The target was the protein-tyrosine-phosphatase of Roseibium hamelinense.

Target sequence: MVKTTILFVCRDNALLGPLAEAYLNRVSSGMVRAFSAGLVPAGSLNSSVPKLLSAHGASAKGLGPKSVDVFLQPHAPMPDIVVHLEDLKSFGRQLDWVNDAKTQVWDIVSSPYRDATSAVAADCFQKIRACVDQIIDPKAHGAARPEHPFYELGLTA

Starting minibinder sequence: MKRYPSLVLNKNEDMVRVSIMGVPKSLLEEIKEDVKSGKMDVLGVQENDSSYLDIYSVLYSLSKEKEAEEFLEKIAKEAEKEYGEKVEILKRR

Co-folded model of the target and the binder:
């Protein structure tokens, strides 16, 4: 069985990416393999990440900020789908995926979050969880399937 | 299928990060042992341990940028021996 791979991209991979990566890997039951990376990775996770994840059955074990550049070289493992968790164009960086991976943008951040309070971090995670839950169980949200953000993934394993 | 190594140096205002993916397993284990044994003067390590992707990062203080570069050049040379072709290092700020 071939798992669909998803790469979440954010600026520093300290908050948004780790939350999305860990939660999706937790709730997908092995159907999807998620990773995350940042344009300019931070030195450590945002301090809210472990508590937020544990409150929703996920773990921060083995997580840490990592560079998107690891994935952009020839012959690197290629994600099937790339998800931008924030507006990366404002950082002047264009990402040219070798395999023409499909890129999506999720509407997670409504205001500056760089030094996010625990309340802002929890709000971002709620939005991330809403998007992830639609991938895993699109029928649970009252929609048949057509407006699901990952409908074309073919998660039928 | 043979993985192509990815060797990246990132620098930010706080540290220099060396990220390693796709090197021979024996080389990666030597690196981990060198860090564990205290042979390397580093701030710490970050592992992303997944069944699909294994990224190992070593964190250096800003004053150690030259040491970080030399470490990564050594790894590239060792990886070149295994893969039979030059292994590139990507430097980003």
């Amino acid at each position: 069985m071939v798992k669909t791979t998803i790469l979440f991209v954010c600026r520093d991979n300290a908050l948004l990416g780790p939350l999305a990566e860990a939660y999706l890997n937790r709730v997908s039951s092995g159907m999807v393999r998620a990773f995350s990376a940042g344009l300019v990775p931070a030195g450590s996770l945002n301090s809210s990440v472990p508590k937020l994840l544990s409150a929703h059955g996920a773990s921060a074990k083995g997580l840490g900020p990592k560079s998107v550049d690891v994935f952009l070289q020839p012959h690197a493992p290629m994600p099937d789908i790339v998800v931008h968790l924030e507006d990366l164009k404002s950082f002047g960086r264009q990402l040219d995926w070798v395999n023409d991976a499909k890129t999506q943008v999720w509407d997670i951040v409504s205001s500056p979050y760089r030094d996010a309070t625990s309340a802002v971090a929890a709000d971002c995670f709620q939005k991330i969880r809403a998007c992830v839950d639609q991938i895993i169980d699109p029928k649970a949200h009252g929609a048949a399937r057509p407006e699901h953000p990952f409908y074309e993934l073919g998660l039928t394993a | 299928m043979k993985r192509y190594p990815s060797l990246v140096l990132n620098k930010n205002e706080d540290m220099v990060r060396v990220s390693i993916m796709g090197v021979p397993k024996s080389l990666l284990e030597e690196i981990k042992e060198d860090v564990k044994s205290g042979k390397m003067d580093v701030l710490g390590v970050q592992e992303n341990d997944s069944s699909y992707l294994d990224i190992y990062s070593v964190l250096y203080s800003l004053s150690k940028e030259k040491e970080a570069e030399e470490f990564l050049e050594k790894i590239a040379k060792e990886a070149e021996k295994e893969y039979g072709e030059k292994v590139e290092i990507l430097k980003r700020r």

All structures and binding outcomes described here were computed rather than measured.

The first mutant, Leu7Met + Leu59Tyr, was a poorer predicted binder than the starting design. The swaps put a flexible side chain in the binder's first strand and an aromatic one in its fourth. Neither design could be placed reliably on the target, so no contacts explained the difference.

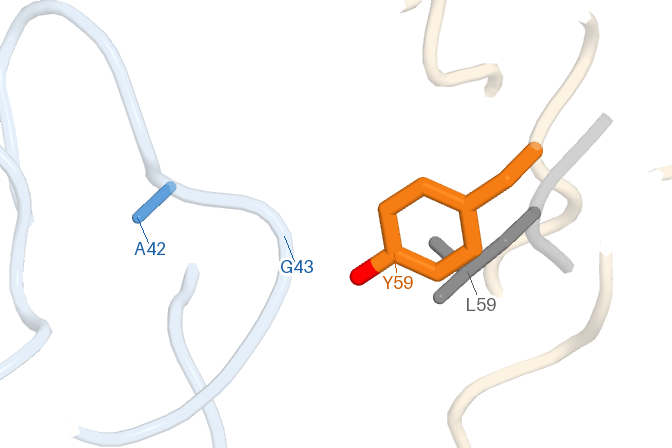
Leu59Tyr is shown near target Ala42 and Gly43, with the old side chain gray, the new one orange and target residues blue. Each close-up shows one of several predicted models, with close polar atoms joined by dashes; the description keeps to bonds found in a majority of the models.

Ile55Trp + Leu90Asn also underperformed the starting design in silico. It added bulk to the fourth strand and replaced a hydrophobic side chain with an amide in the fifth. The binding geometry remained uncertain, and neither swap could be singled out.

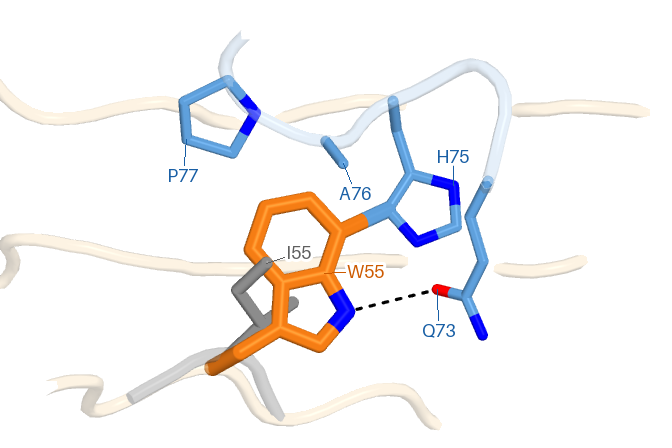
Ile55Trp is shown with target Gln73, His75, Ala76 and Pro77, the old binder overlaid on the new pose.

Asn10Tyr + Arg17Tyr was predicted to be deleterious. Aromatic rings replaced polar side chains in the first and second strands, again without yielding a dependable pose. The starting sequence remained the working design.

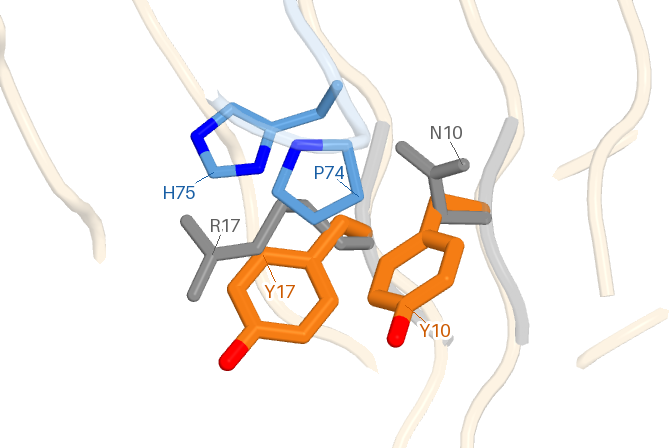
Arg17Tyr and Asn10Tyr are shown with target Pro74 and His75, the old binder overlaid on the new pose.

With Glu88Lys, predicted affinity rose. The binder now adopted a defined pose, although Lys88, in the fifth strand, only grazed target Gln73. So marginal a contact hardly explained the gain. The charge reversal may have suited a strand that lay against the target's acidic Asp69. This mutant became the working design.

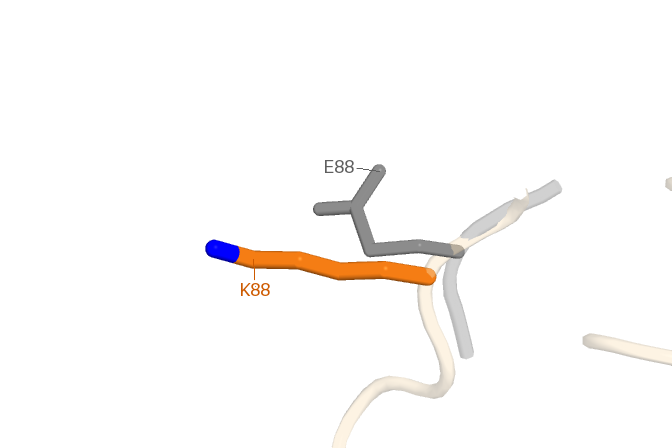
Glu88Lys is shown with no target residue near enough to be drawn.

Leu90His was predicted to be harmful and was not kept. Binder Leu90, further along the same strand, had rested against target Asp69 and Gln73, and with histidine the pose became uncertain. An aliphatic side chain probably fitted this surface better than a flat, polar ring.

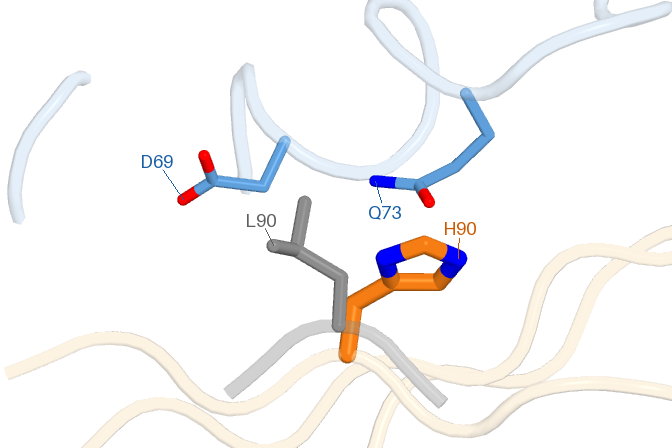
Leu90His is shown with target Asp69 and Gln73.

Predicted affinity fell sharply with Asn48Glu + Asp49Ile. In the binder's third strand, Asn48 had lain against target Lys66, while Asp49 had brushed target Gly62. The mutant had no reliable pose, so a favorable pairing of glutamate with that lysine was not evident. Either swap could have caused the loss.

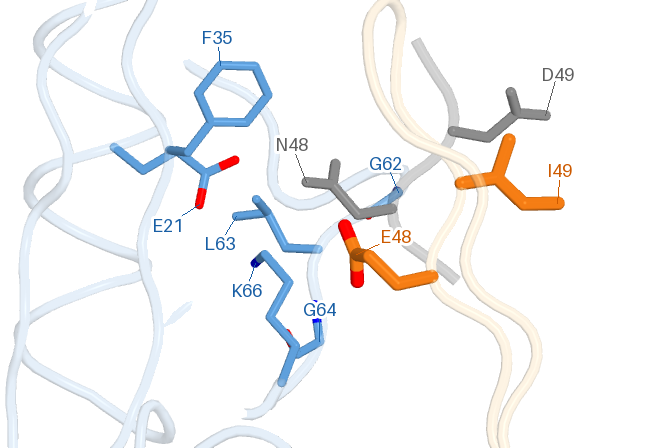
Asn48Glu + Asp49Ile is shown with target Glu21, Phe35, Gly62, Leu63, Gly64 and Lys66.

Arg17Leu + Ile55Val was a much poorer predicted binder and could not be positioned with confidence. Binder Arg17 had leaned on target Pro41 and hydrogen-bonded to the backbone of Ala42 and Pro65, and binder Ile55 had contacted target Lys66 and Phe71. Leucine cannot form those side-chain hydrogen bonds, and valine has less reach than isoleucine, but the two effects were not separated.

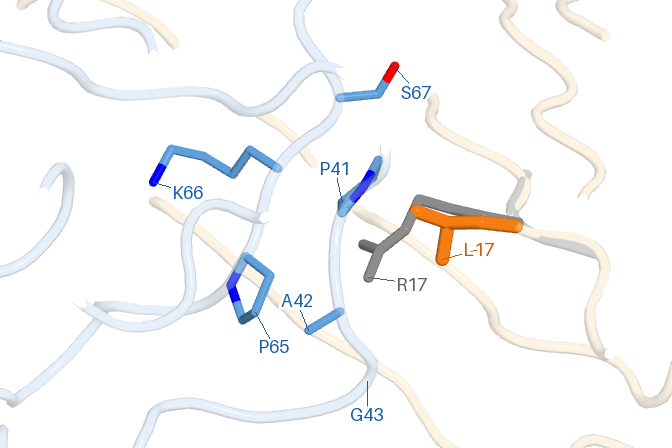
Arg17Leu is shown with target Pro41, Ala42, Gly43 and Pro65, the mutant overlaid on the earlier pose.

Ser19Asp + Asn48Asp underperformed the working design in silico, and its placement was unresolved. Binder Ser19, in the second strand, had only skimmed target Ser67 and Val70, while Asn48 had met target Lys66. Both mutants with an acid at position 48 had now fared badly, possibly through repulsion from nearby target Glu21, though each carried a second swap.

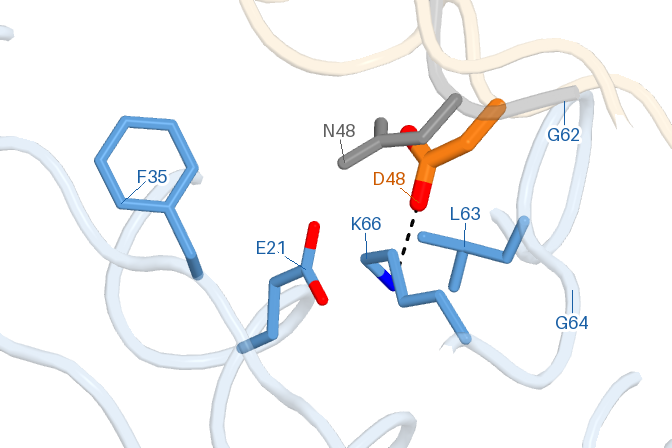
Asn48Asp is shown with target Glu21, Phe35, Gly62, Leu63, Gly64 and Lys66.

Leu53Arg + Leu90Ala was predicted to be strongly deleterious. Binder Leu53, in the fourth strand, had nestled against target Phe35, Phe71 and Pro77. Arginine brought a charge to this hydrophobic patch, while alanine removed most of the side chain that had reached target Asp69 and Gln73. Either could account for the loss of a defined pose.

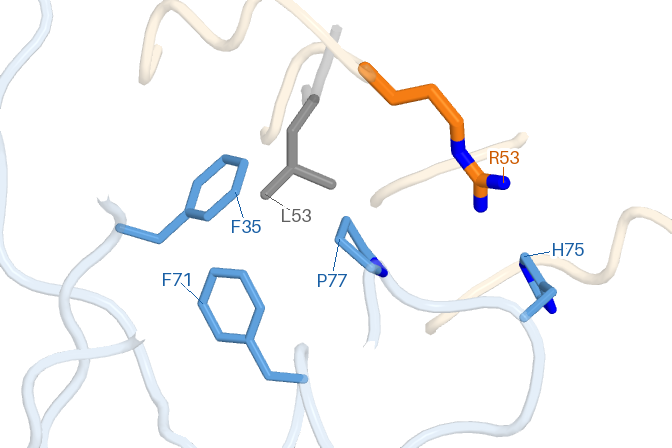
Leu53Arg is shown with target Phe35, Phe71, His75 and Pro77.

Arg3Lys + Arg17Ile was predicted to be neutral, and the working design was unchanged. Binder loop residue 3 lost a glancing contact with target Pro77. Ile17 gave up the arginine's backbone hydrogen bonds but lay against target Pro41 and Ala42. Elsewhere, binder Asn10 gained contact with target Pro41 and lost its hydrogen bond to Asp69, while binder Ser6 lost its bond to target Gln73 and binder Asn12 left target Val40. Arg17 was thus replaceable here, perhaps because nonpolar packing compensated.

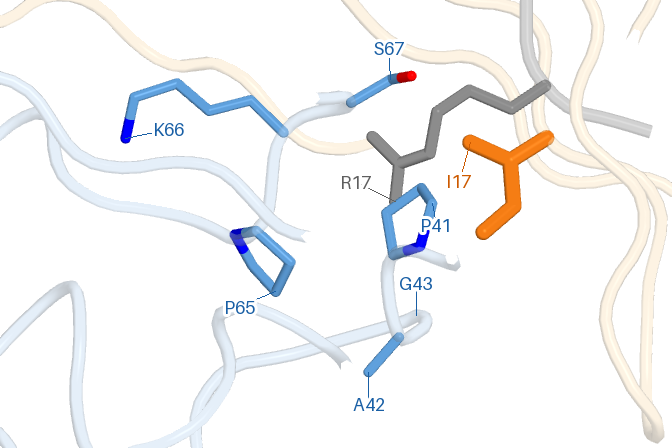
Arg17Ile is shown with target Pro41, Ala42, Gly43 and Pro65.

Tyr52Gln was predicted to be harmless, with no gain, and was not carried forward. The tyrosine, in a binder loop, had covered target Arg33 and Phe35, whereas glutamine scarcely reached Arg33. A new hydrogen bond from binder Ser50 to target Glu21 may have offset the loss, or the ring may have contributed little.

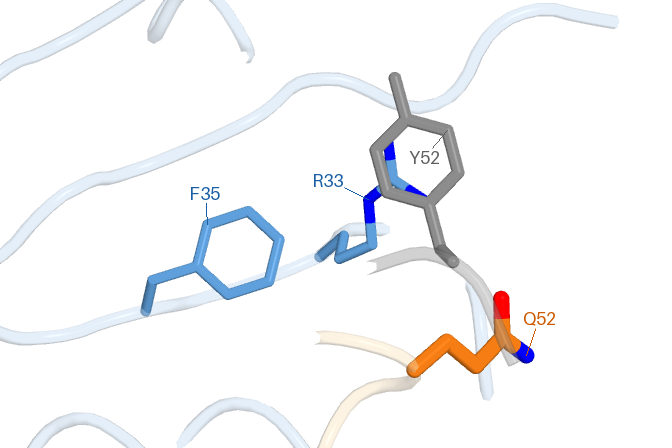
Tyr52Gln is shown with target Arg33 and Phe35.

Asn48His + Leu90Ile was a far better predicted binder and became the working design. His48 kept the contact with target Lys66 and extended it to Gly64, plausibly because its ring offered the loop a broader surface without negative charge. Ile90 stayed aliphatic and retained target Asp69, though not Gln73. Binder Ser6, Asn10 and Asn12 changed contacts just as in the neutral Arg3Lys + Arg17Ile mutant, so those shifts probably did not explain the gain. Neither swap was tested alone.

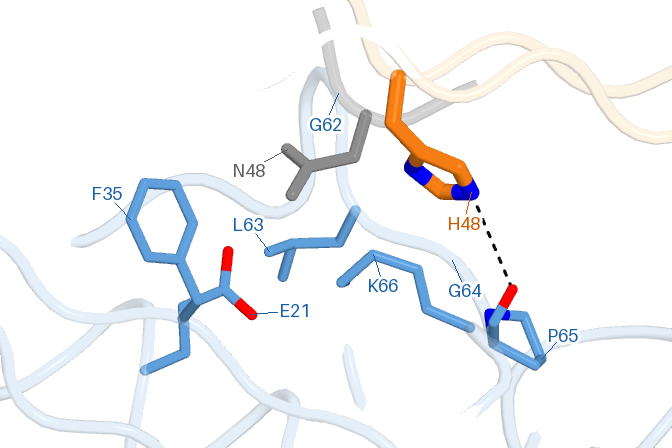
Asn48His is shown with target Glu21, Phe35, Gly64, Pro65 and Lys66.

With Leu53Val + Leu59His, predicted affinity fell steeply. The shorter Val53 touched target Pro77 instead of Phe35 and Phe71, while position 59 remained at the fringe of target Gly43. Binder Gln46 traded its hydrogen bond to the target Gly43 backbone for one to Leu63 and met Gly64, and binder Asp49 formed a backbone hydrogen bond with target Gly62. Binder Asn10 lost its bond to target Ser67. Withdrawal from the phenylalanines was the likeliest cause, although it was not isolated.

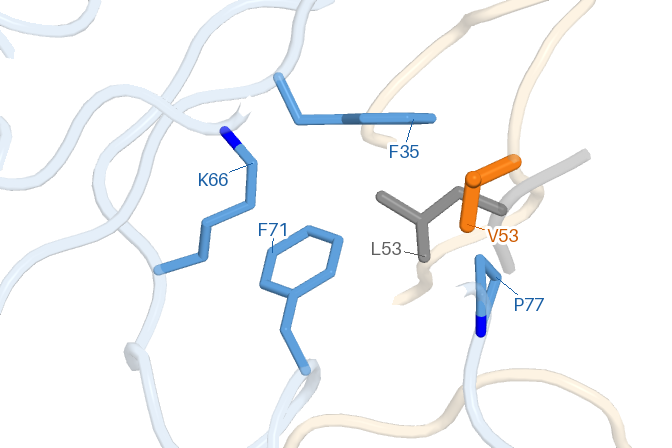
Leu53Val is shown with target Phe35, Lys66, Phe71 and Pro77.

Arg3Tyr + Arg17Trp underperformed by a wide margin in silico and left the pose undetermined. Binder Arg3 had made no lasting contact, whereas Arg17 had lain against target Pro41 and Pro65 and bonded to the backbone of Ala42 and Pro65. Since isoleucine had been tolerated at position 17, lost hydrogen bonds seemed an insufficient explanation. A bulky ring may fit poorly between these loops, consistent with the earlier Arg17Tyr mutant.

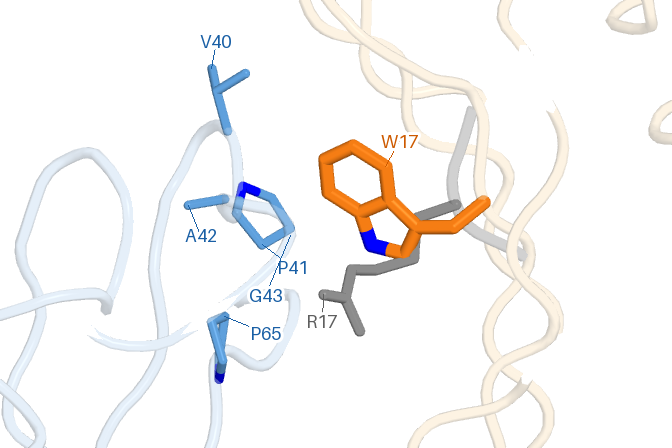
Arg17Trp is shown with target Val40, Pro41, Ala42, Gly43 and Pro65, the mutant overlaid on the earlier pose.

Pro5Ala + Val8Ile was predicted to be highly beneficial and was kept. In the binder's first strand, Ala5 lightly touched target His75 where proline had made no stable contact, and Ile8 met target Asp69 and Val70 as valine had. Binder Tyr4 gained a backbone hydrogen bond to target His75, and binder Ser6 and Met21 engaged target Gln73 by a hydrogen bond and by packing, respectively. Contacts from binder Arg17, Tyr52 and Ile55 to target Pro65, Pro77 and Lys66, respectively, were trimmed. Removing proline may have freed the strand to approach the target, and isoleucine may have filled its site better, but the credit could not be divided.

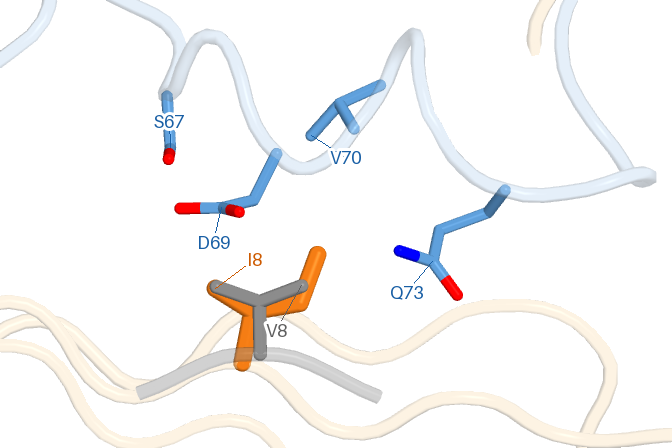
Val8Ile is shown with target Ser67, Asp69, Val70 and Gln73.

The best design overall carried Pro5Ala + Val8Ile + Asn48His + Glu88Lys + Leu90Ile. It was a far better predicted binder than the start and had a confidently modelled interface.

Final sequence: MKRYASLILNKNEDMVRVSIMGVPKSLLEEIKEDVKSGKMDVLGVQEHDSSYLDIYSVLYSLSKEKEAEEFLEKIAKEAEKEYGEKVKIIKRR

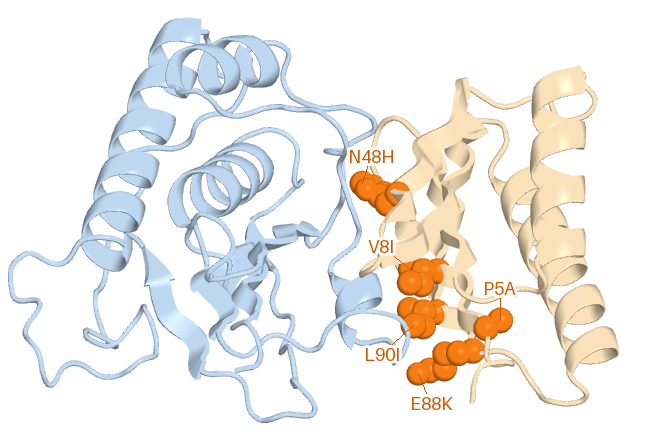
The final complex is shown with the target pale blue, the binder pale orange and side chains that differ from the start as orange spheres.

The predictions favored a binder that combined nonpolar packing with hydrogen bonds to the target's loops. Binder Leu53 covered target Phe35 and Phe71, while Ile8, Met21 and Ile55 gathered around target Val70. Binder Ile90 lay on target Asp69, which also formed a salt bridge with binder Arg92, despite the like charge of nearby target Arg93. Histidine at binder position 48 suited target Gly64 and Lys66, and lysine was preferred to glutamate at 88. Alanine at 5 accompanied hydrogen bonds from binder Tyr4 and Ser6 to target His75 and Gln73. Binder Asn10, Asn12, Arg17 and Gln46 bonded to target Ser67 and the backbone of Pro41, Ala42, Gly43 and Pro65, although position 17 tolerated isoleucine, and position 52 glutamine.

The predictions disfavored histidine at binder position 90. On the weaker evidence of paired swaps, they also argued against asparagine or alanine there, acids at 48, aromatic rings or leucine at 17, a charged or shortened side chain at 53, and tryptophan or valine at 55.